# Reading a minibinder interface, swap by swap

An arginine on one of the target's helices shows both sides of its chemistry: it pairs its charge with a glutamate of the starting binder while lying against nonpolar side chains. The target is an integration host factor-like helix-two turn-helix domain-containing protein from the Terrabacteria group, and the binder is a helical minibinder of 90 residues. All structures and binding effects here are computed estimates, with no experiment behind them.

Target sequence: MALPNFTPEERAKALEKAAQVRKARKELKENIKSGETDPASVLKTRKDDPLVSKMKVKEFLQAIPGIGGAKADKIMHDVDIPGNRRLGGLGIRQAEALLEYLS

Starting binder: SAFVHALVVLAGSFQQAVRGLRSREEAFRIAREFLEEFRQLKKDVAENDEPEQRRALREAGEIMEETRREVARYTGDPRLLREFRELRAQ

Backbone model:
Amino acid sequence: MALPNFTPEERAKALEKAAQVRKARKELKENIKSGETDPASVLKTRKDDPLVSKMKVKEFLQAIPGIGGAKADKIMHDVDIPGNRRLGGLGIRQAEALLEYLS
Amino acid sequence: SAFVHALVVLAGSFQQAVRGLRSREEAFRIAREFLEEFRQLKKDVAENDEPEQRRALREAGEIMEETRREVARYTGDPRLLREFRELRAQ
Repeated sequence: MALPNFTPEERAKALEKAAQVRKARKELKENIKSGETDPASVLKTRKDDPLVSKMKVKEFLQAIPGIGGAKADKIMHDVDIPGNRRLGGLGIRQAEALLEYLS
Repeated sequence: SAFVHALVVLAGSFQQAVRGLRSREEAFRIAREFLEEFRQLKKDVAENDEPEQRRALREAGEIMEETRREVARYTGDPRLLREFRELRAQ
């Protein structure tokens, strides 16, 4: 099995992009946990912001203070959201139900 | 995902670098650098990625393992076998 030849520049660019995404995701979760960023506002951007759109629903919920893995699972079950669903894949009813839980 | 893409790029770059090897010391140094970076990046890959991303990740891992074994044979150095034997099991 063989992959395309990659230049050193292509390698550096790919690694930097991955680092940027990792940093942005971490900062978003930290801002939610600290209260600096309102999680309901984040959810409302789920169709417009690629970083938010690609975030797993469970990962997003667990960034909220007081919501651990078990509570995140319960919320997702109550709202009928599959365990691997991303925020961008939420339907209108699912998003509204989540917003109600968060209010 | 950026992480899966980075892992694919690393696997291809490692395979390419092995084709250019000139010495056993260089081969060991290069292999250790690529394998460690791959291991670190793999920690950031989210579970339950799309089937195409899972396939790409599996293929990248297979290339990394195949190339690691090639370098281990070339160098005769068992450290690559011991230190990185669970690269895919993570």

That arginine is target R11. The binder's first helix runs along the target from its N-terminal loop to R22, while the second offers acidic side chains to R11 and R22. Each step makes swaps in the baseline, the best binder so far, and is judged against it.

## 1. What does F3M/V9R do?

Prediction: The variant is less likely to bind, by the model, and the baseline stays.

Binder F3 rests on target A18, V21 and R22, and binder V9 sits among target F6, R11 and A14. After these first-helix swaps, the model finds no reliable placement. An arginine beside target R11 may bring crowding and repulsion, but losing the aromatic ring could also contribute.

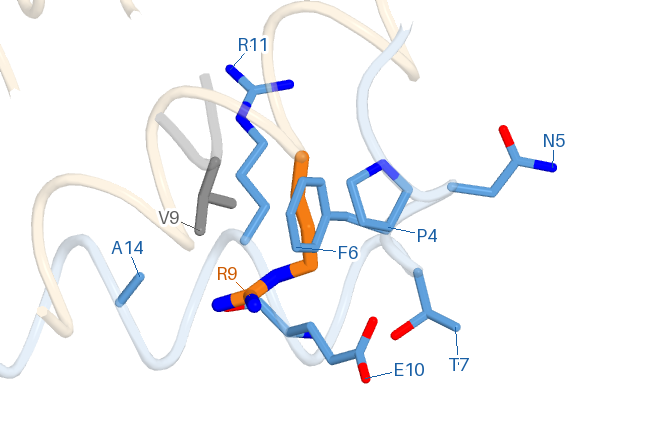
V9R laid onto the earlier pose near target F6, R11 and A14, with the old side chain gray, the new one orange and target residues blue. Dashes in these pictures mark polar contacts in a single prediction; a bond that most other predictions lack is treated as absent in the text.

## 2. How does V9L fare?

Prediction: The swap is predicted to be tolerated, but brings no gain and is not kept.

Leucine touches target P4 instead of F6, R11 and A14. Binder V8 loses target L3, while binder Q40 and E50 pick up target R22 and R86, respectively. The longer nonpolar side chain seems to be accommodated through a trade of contacts.

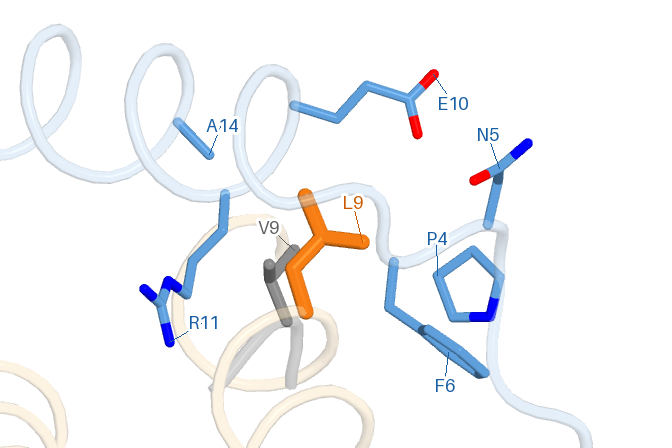
V9L with target P4, F6, R11 and A14.

## 3. What follows from V8I/E37D?

Prediction: Predicted affinity increases greatly, and both swaps enter the baseline.

In the first helix, V8 lay against target L3, whereas I8 only grazes L3 and F6. In the second, the shorter D37 keeps the salt bridge to target R11 but gives up L15. Binder Q40 now meets target R22, binder N48 and E50 reach target R86, and binder E59 leaves target M1. The binder may be seated better overall, though neither swap can be credited alone.

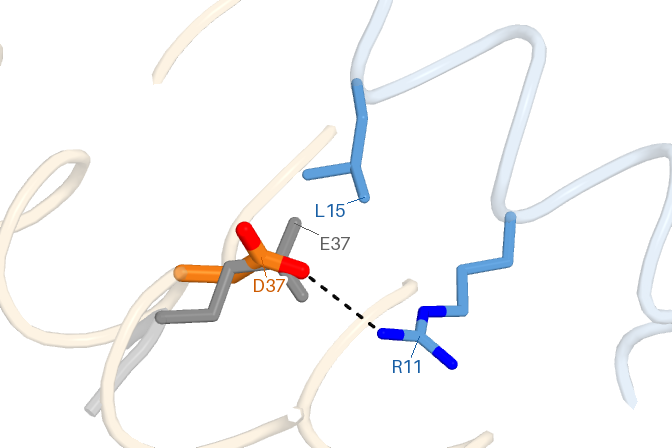
E37D with target R11 and L15.

## 4. What happens with V9D/Q16V?

Prediction: This pair comes out far behind in the prediction and is discarded.

Binder V9 occupied the patch around target F6 and A14, while Q16 touched target N5 and hydrogen-bonded to the F6 backbone. The variant has no dependable pose. Burying a carboxylate is costly, and valine's side chain cannot hydrogen-bond, so either swap could be responsible.

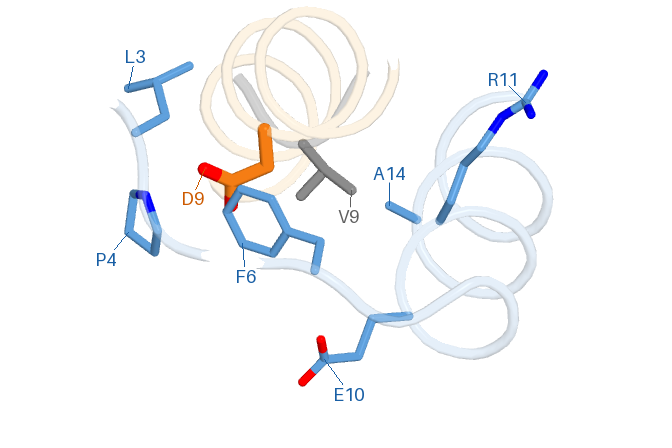
V9D laid onto the earlier pose near target F6, E10, R11 and A14.

## 5. How does V9E/E50W compare?

Prediction: Predicted binding is sharply reduced, so the baseline stands.

Another charge replaces binder V9, and the loop residue E50 loses the carboxylate that paired with target R86. The model cannot settle on a complex. Position 9 probably prefers a nonpolar side chain, although every charged replacement has come with a second swap.

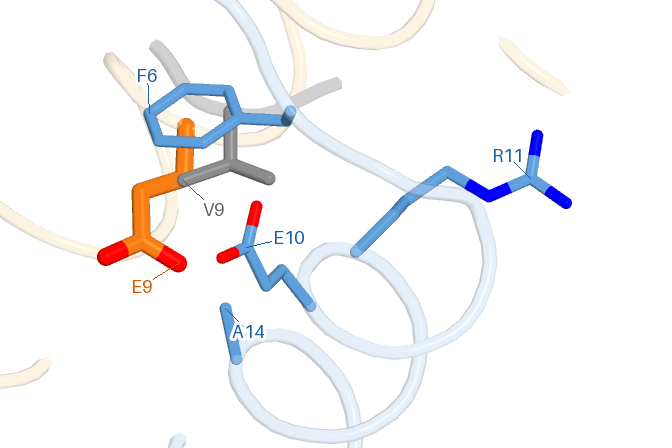
V9E with target F6, E10, R11 and A14.

## 6. What comes of H5F/S13D?

Prediction: The pair is predicted to be severely damaging and is dropped.

Both first-helix residues make only light contact beforehand, H5 with target A14 and S13 with target F6 and R11. Afterward the binder's placement is uncertain. Aspartate might seem a natural partner for R11, but it may be poorly solvated beside F6. This step cannot separate that possibility from the added bulk at position 5.

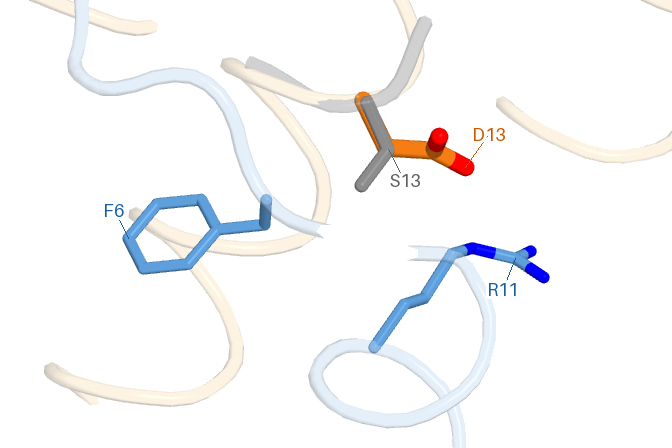
S13D with target F6 and R11.

## 7. Where does A6G/D44Y lead?

Prediction: By the model, the variant is much less likely to bind, and neither swap is kept.

Binder A6 lay against target A14, and D44, in the second helix, formed a salt bridge with target R22. No trustworthy pose remains. Glycine removes a methyl group and tends to loosen helices, while tyrosine replaces a charge with a bulky ring. Both are plausible causes.

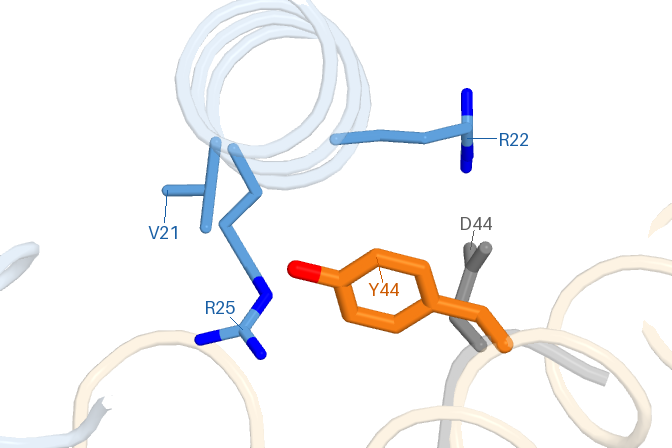
D44Y laid onto the earlier pose near target V21, R22 and R25.

## 8. What is the effect of Q40N?

Prediction: Predicted affinity decreases, and Q40 stays.

From the second helix, glutamine lies against target R22. Asparagine, with the same amide but one methylene fewer, scarcely reaches it, and binder F3 loses R22 as well. Reach appears to matter here.

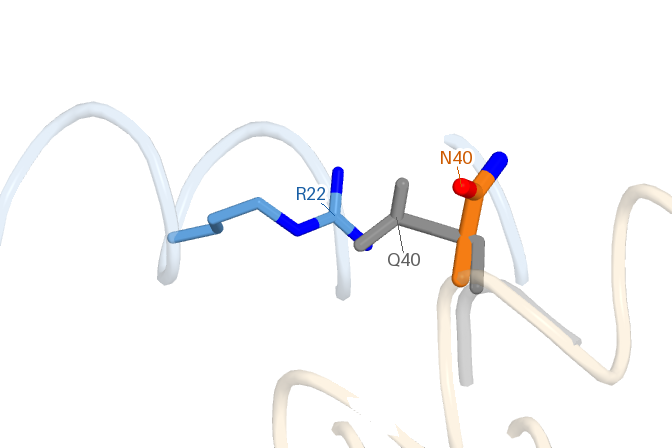
Q40N with target R22.

## 9. What about L10E/F34G?

Prediction: The variant falls far behind in the prediction and is set aside.

In the baseline, binder L10 brushes target R11 from the first helix and F34 presses against it from the second. The variant cannot be placed with confidence. Removing both hydrophobic side chains may weaken the binder's fold as well as the surface supporting R11.

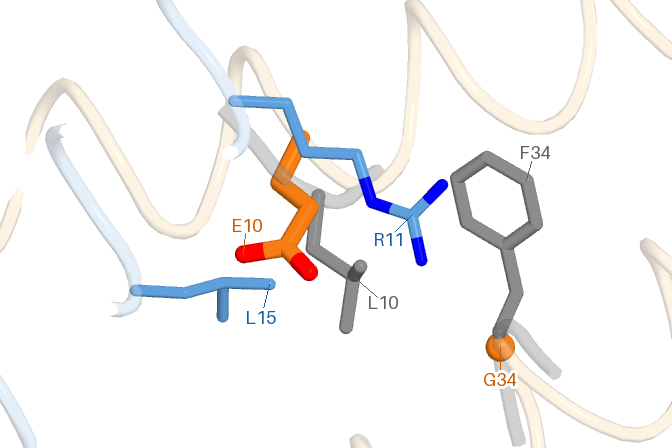
L10E/F34G laid onto the earlier pose near target R11 and L15.

## 10. How does A2V/Q15R fare?

Prediction: Predicted binding is essentially unchanged, and so the baseline remains.

In the first helix, valine extends position 2's contact from target K17 to A18 and V21, but R15 loses glutamine's hydrogen bond to the target L3 backbone. Binder E59 regains target M1, while binder E50 leaves target R86. Gains and losses may cancel.

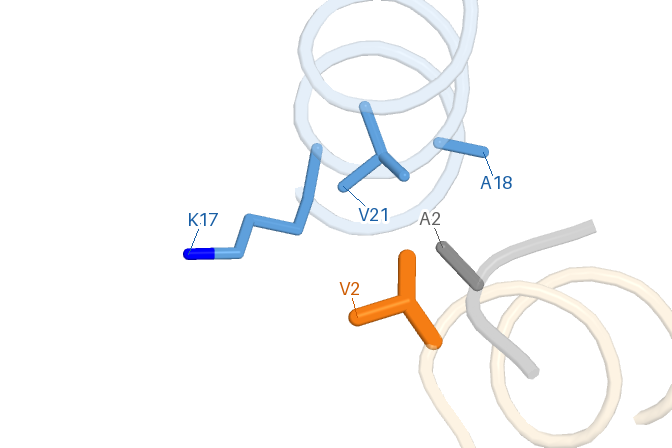
A2V with target K17, A18 and V21.

## 11. What does H5F do alone?

Prediction: It comes out about level in the prediction and is not adopted.

Phenylalanine rests on target A14, which histidine only skimmed, but binder F3 loses target R22 and binder Q15 loses its bond to target L3. Since H5F alone is tolerated, S13D becomes the likelier cause of the setback in step 6, by itself or in combination.

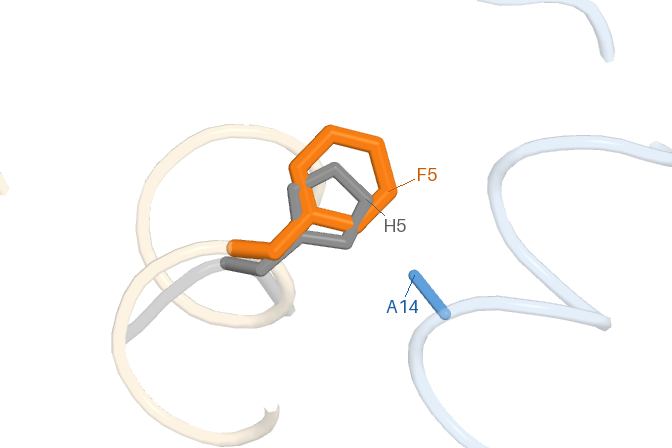
H5F with target A14.

## 12. What happens with R68Y?

Prediction: The swap is predicted to be advantageous and joins the baseline.

Neither residue at this third-helix position holds a consistent contact with the target. Elsewhere, binder F3 loses target R22 and binder E50 loses target R86, so the contacts do not explain the gain. An effect on the binder's own fold is possible.

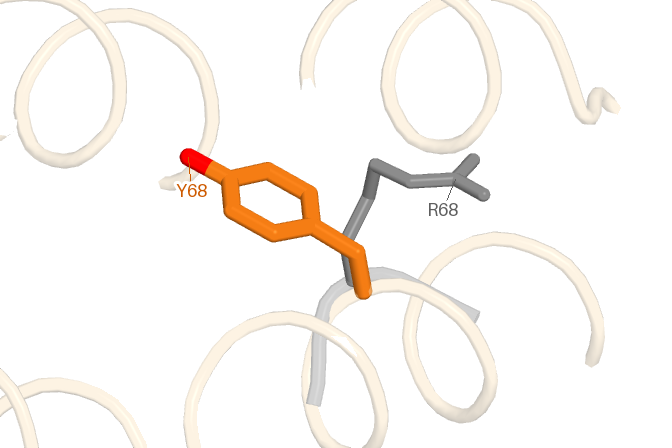
R68Y, with no target residue close enough to draw.

## 13. What follows from F3V/D37L?

Prediction: The variant is about as likely to bind, by the model, and is not carried forward.

Where F3 covered target A18 and V21, valine hardly meets A18. Leucine at position 37 exchanges the salt bridge to target R11 for nonpolar contact with L15, and binder D49 gains target K56. That salt bridge appears replaceable, at least in this combination.

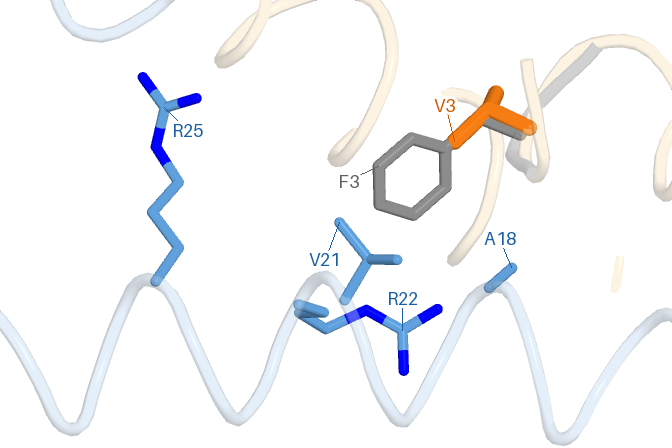
F3V with target A18, V21, R22 and R25.

## 14. How does D44H compare?

Prediction: Predicted affinity decreases steeply, so D44 stays.

Aspartate lay against target R22 and paired with its charge. Histidine, mostly neutral, only grazes target R22 and R25. Binder Q40 also loses R22, and binder H5 and D49 lose contacts with target A14 and R86. Renewed contacts from binder F3 and E50 apparently cannot compensate.

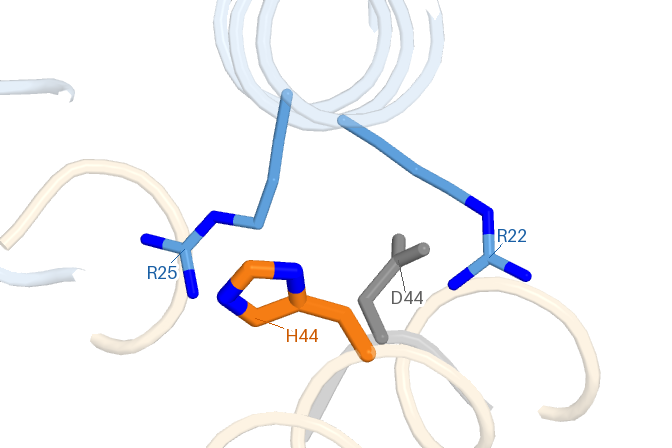
D44H with target R22 and R25.

## 15. What does F3M do alone?

Prediction: Methionine is predicted to be tolerated, without displacing the baseline.

The ring's contacts with target A18 and V21 shrink to a light touch on A18, while binder L41 gains target L15. Position 3 seems permissive. This points toward V9R as the trouble in step 1, though the baseline has since changed.

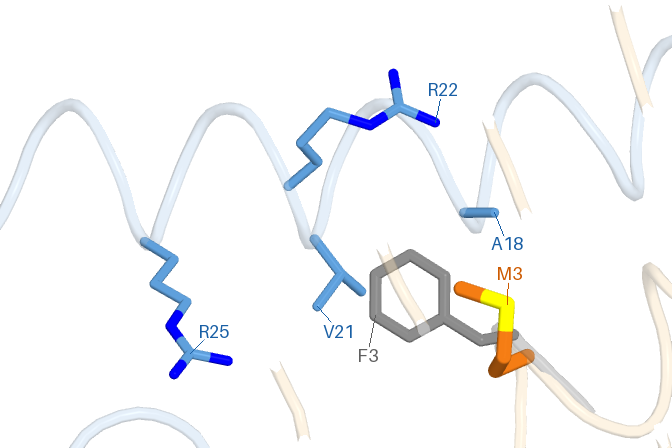
F3M with target A18, V21, R22 and R25.

## 16. What comes of K42A?

Prediction: Predicted binding is improved, and A42 enters the baseline.

This second-helix position has no persistent target contact before or after, so the interface offers no explanation. Alanine favors helices, and removing a positive charge may suit a target rich in arginine and lysine, but both reasons are inferences.

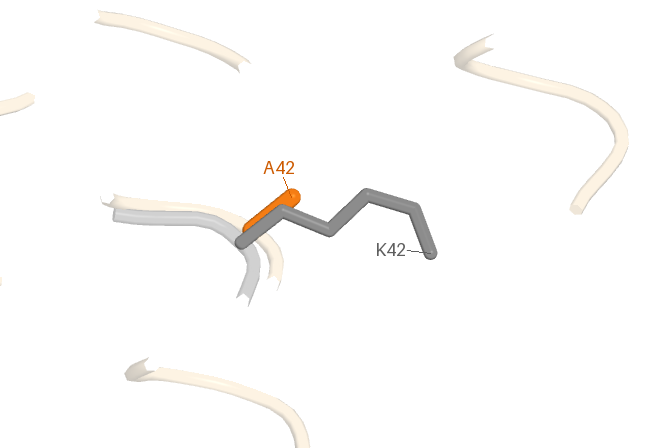
K42A, with no target residue close enough to draw.

## 17. What is the effect of Q16E?

Prediction: Predicted affinity holds roughly steady, and Q16 is retained.

Glutamate still touches target N5 but loses the hydrogen bond to the F6 backbone. Binder Q15 also loses its bond to target L3, while binder L41 gains target L15. These backbone bonds appear dispensable here.

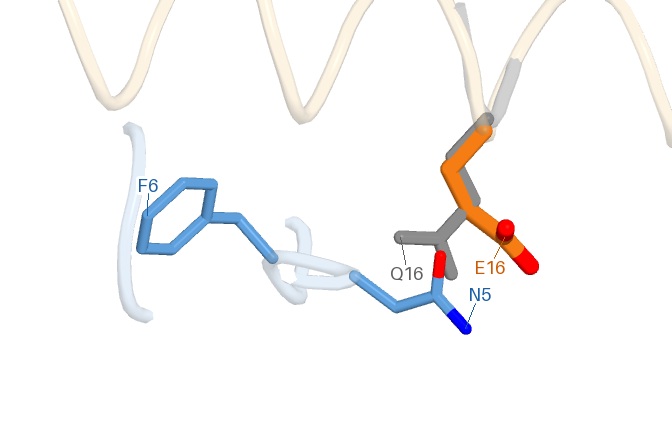
Q16E with target N5 and F6.

## 18. Where does D44E lead?

Prediction: The swap is predicted to be highly damaging and is rejected.

Glutamate preserves both the packing and the salt bridge with target R22. However, binder Q40 loses R22 and binder S13 loses target R11, even as binder L41 gains target L15. The extra methylene may shift the binder to accommodate the charge pair, suggesting that length matters as well as charge.

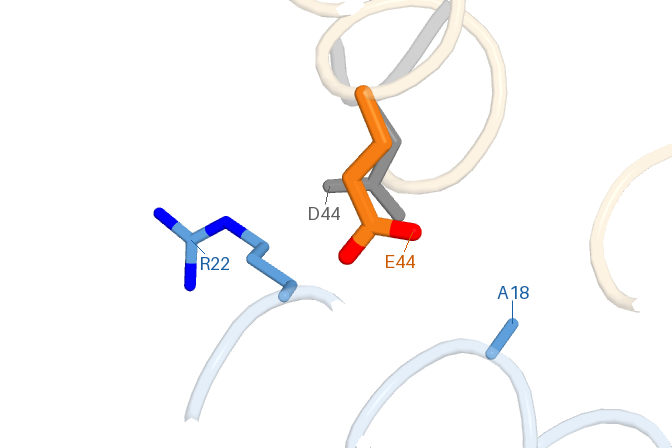
D44E with target A18 and R22.

## What does this target want from a binder?

The best design carries V8I/E37D/K42A/R68Y. It comes out far ahead of the start in the prediction, with a confidently modeled interface.

Final binder: SAFVHALIVLAGSFQQAVRGLRSREEAFRIAREFLEDFRQLAKDVAENDEPEQRRALREAGEIMEETYREVARYTGDPRLLREFRELRAQ

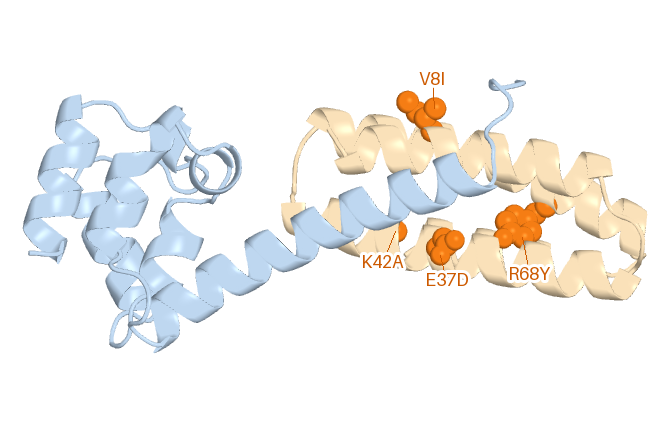
The whole final complex, with the target pale blue, the binder pale orange and the side chains that differ from the start as orange spheres.

Around target R22, the predictions favor aspartate at binder position 44, supported by glutamine at 40. Even the close relatives E44 and N40 reduce predicted binding.

Around target F6, R11 and A14, they favor a nonpolar residue at position 9, either valine or leucine. Binder A6, L10, S13 and F34 are worth preserving, though that evidence comes from paired swaps. I8 and D37 are favored together: in the final model, I8 rests on target F6, while D37 pairs with target R11 and touches L15.

At the edges, binder Q15, Q16, R19 and I63 meet the target's N-terminal loop, and binder N48, D49 and E50 meet the basic patch of target K54, K56 and R86. Binder positions 2, 3, 5, 15 and 16 accept some variation, while A42 and Y68 help in the model without steady target contact.

The predictions argue against charge at position 9, probably against aspartate at 13, and against stripping out L10 and F34 together. For all its arginines, this target seems to favor acidic side chains only where their position and length fit.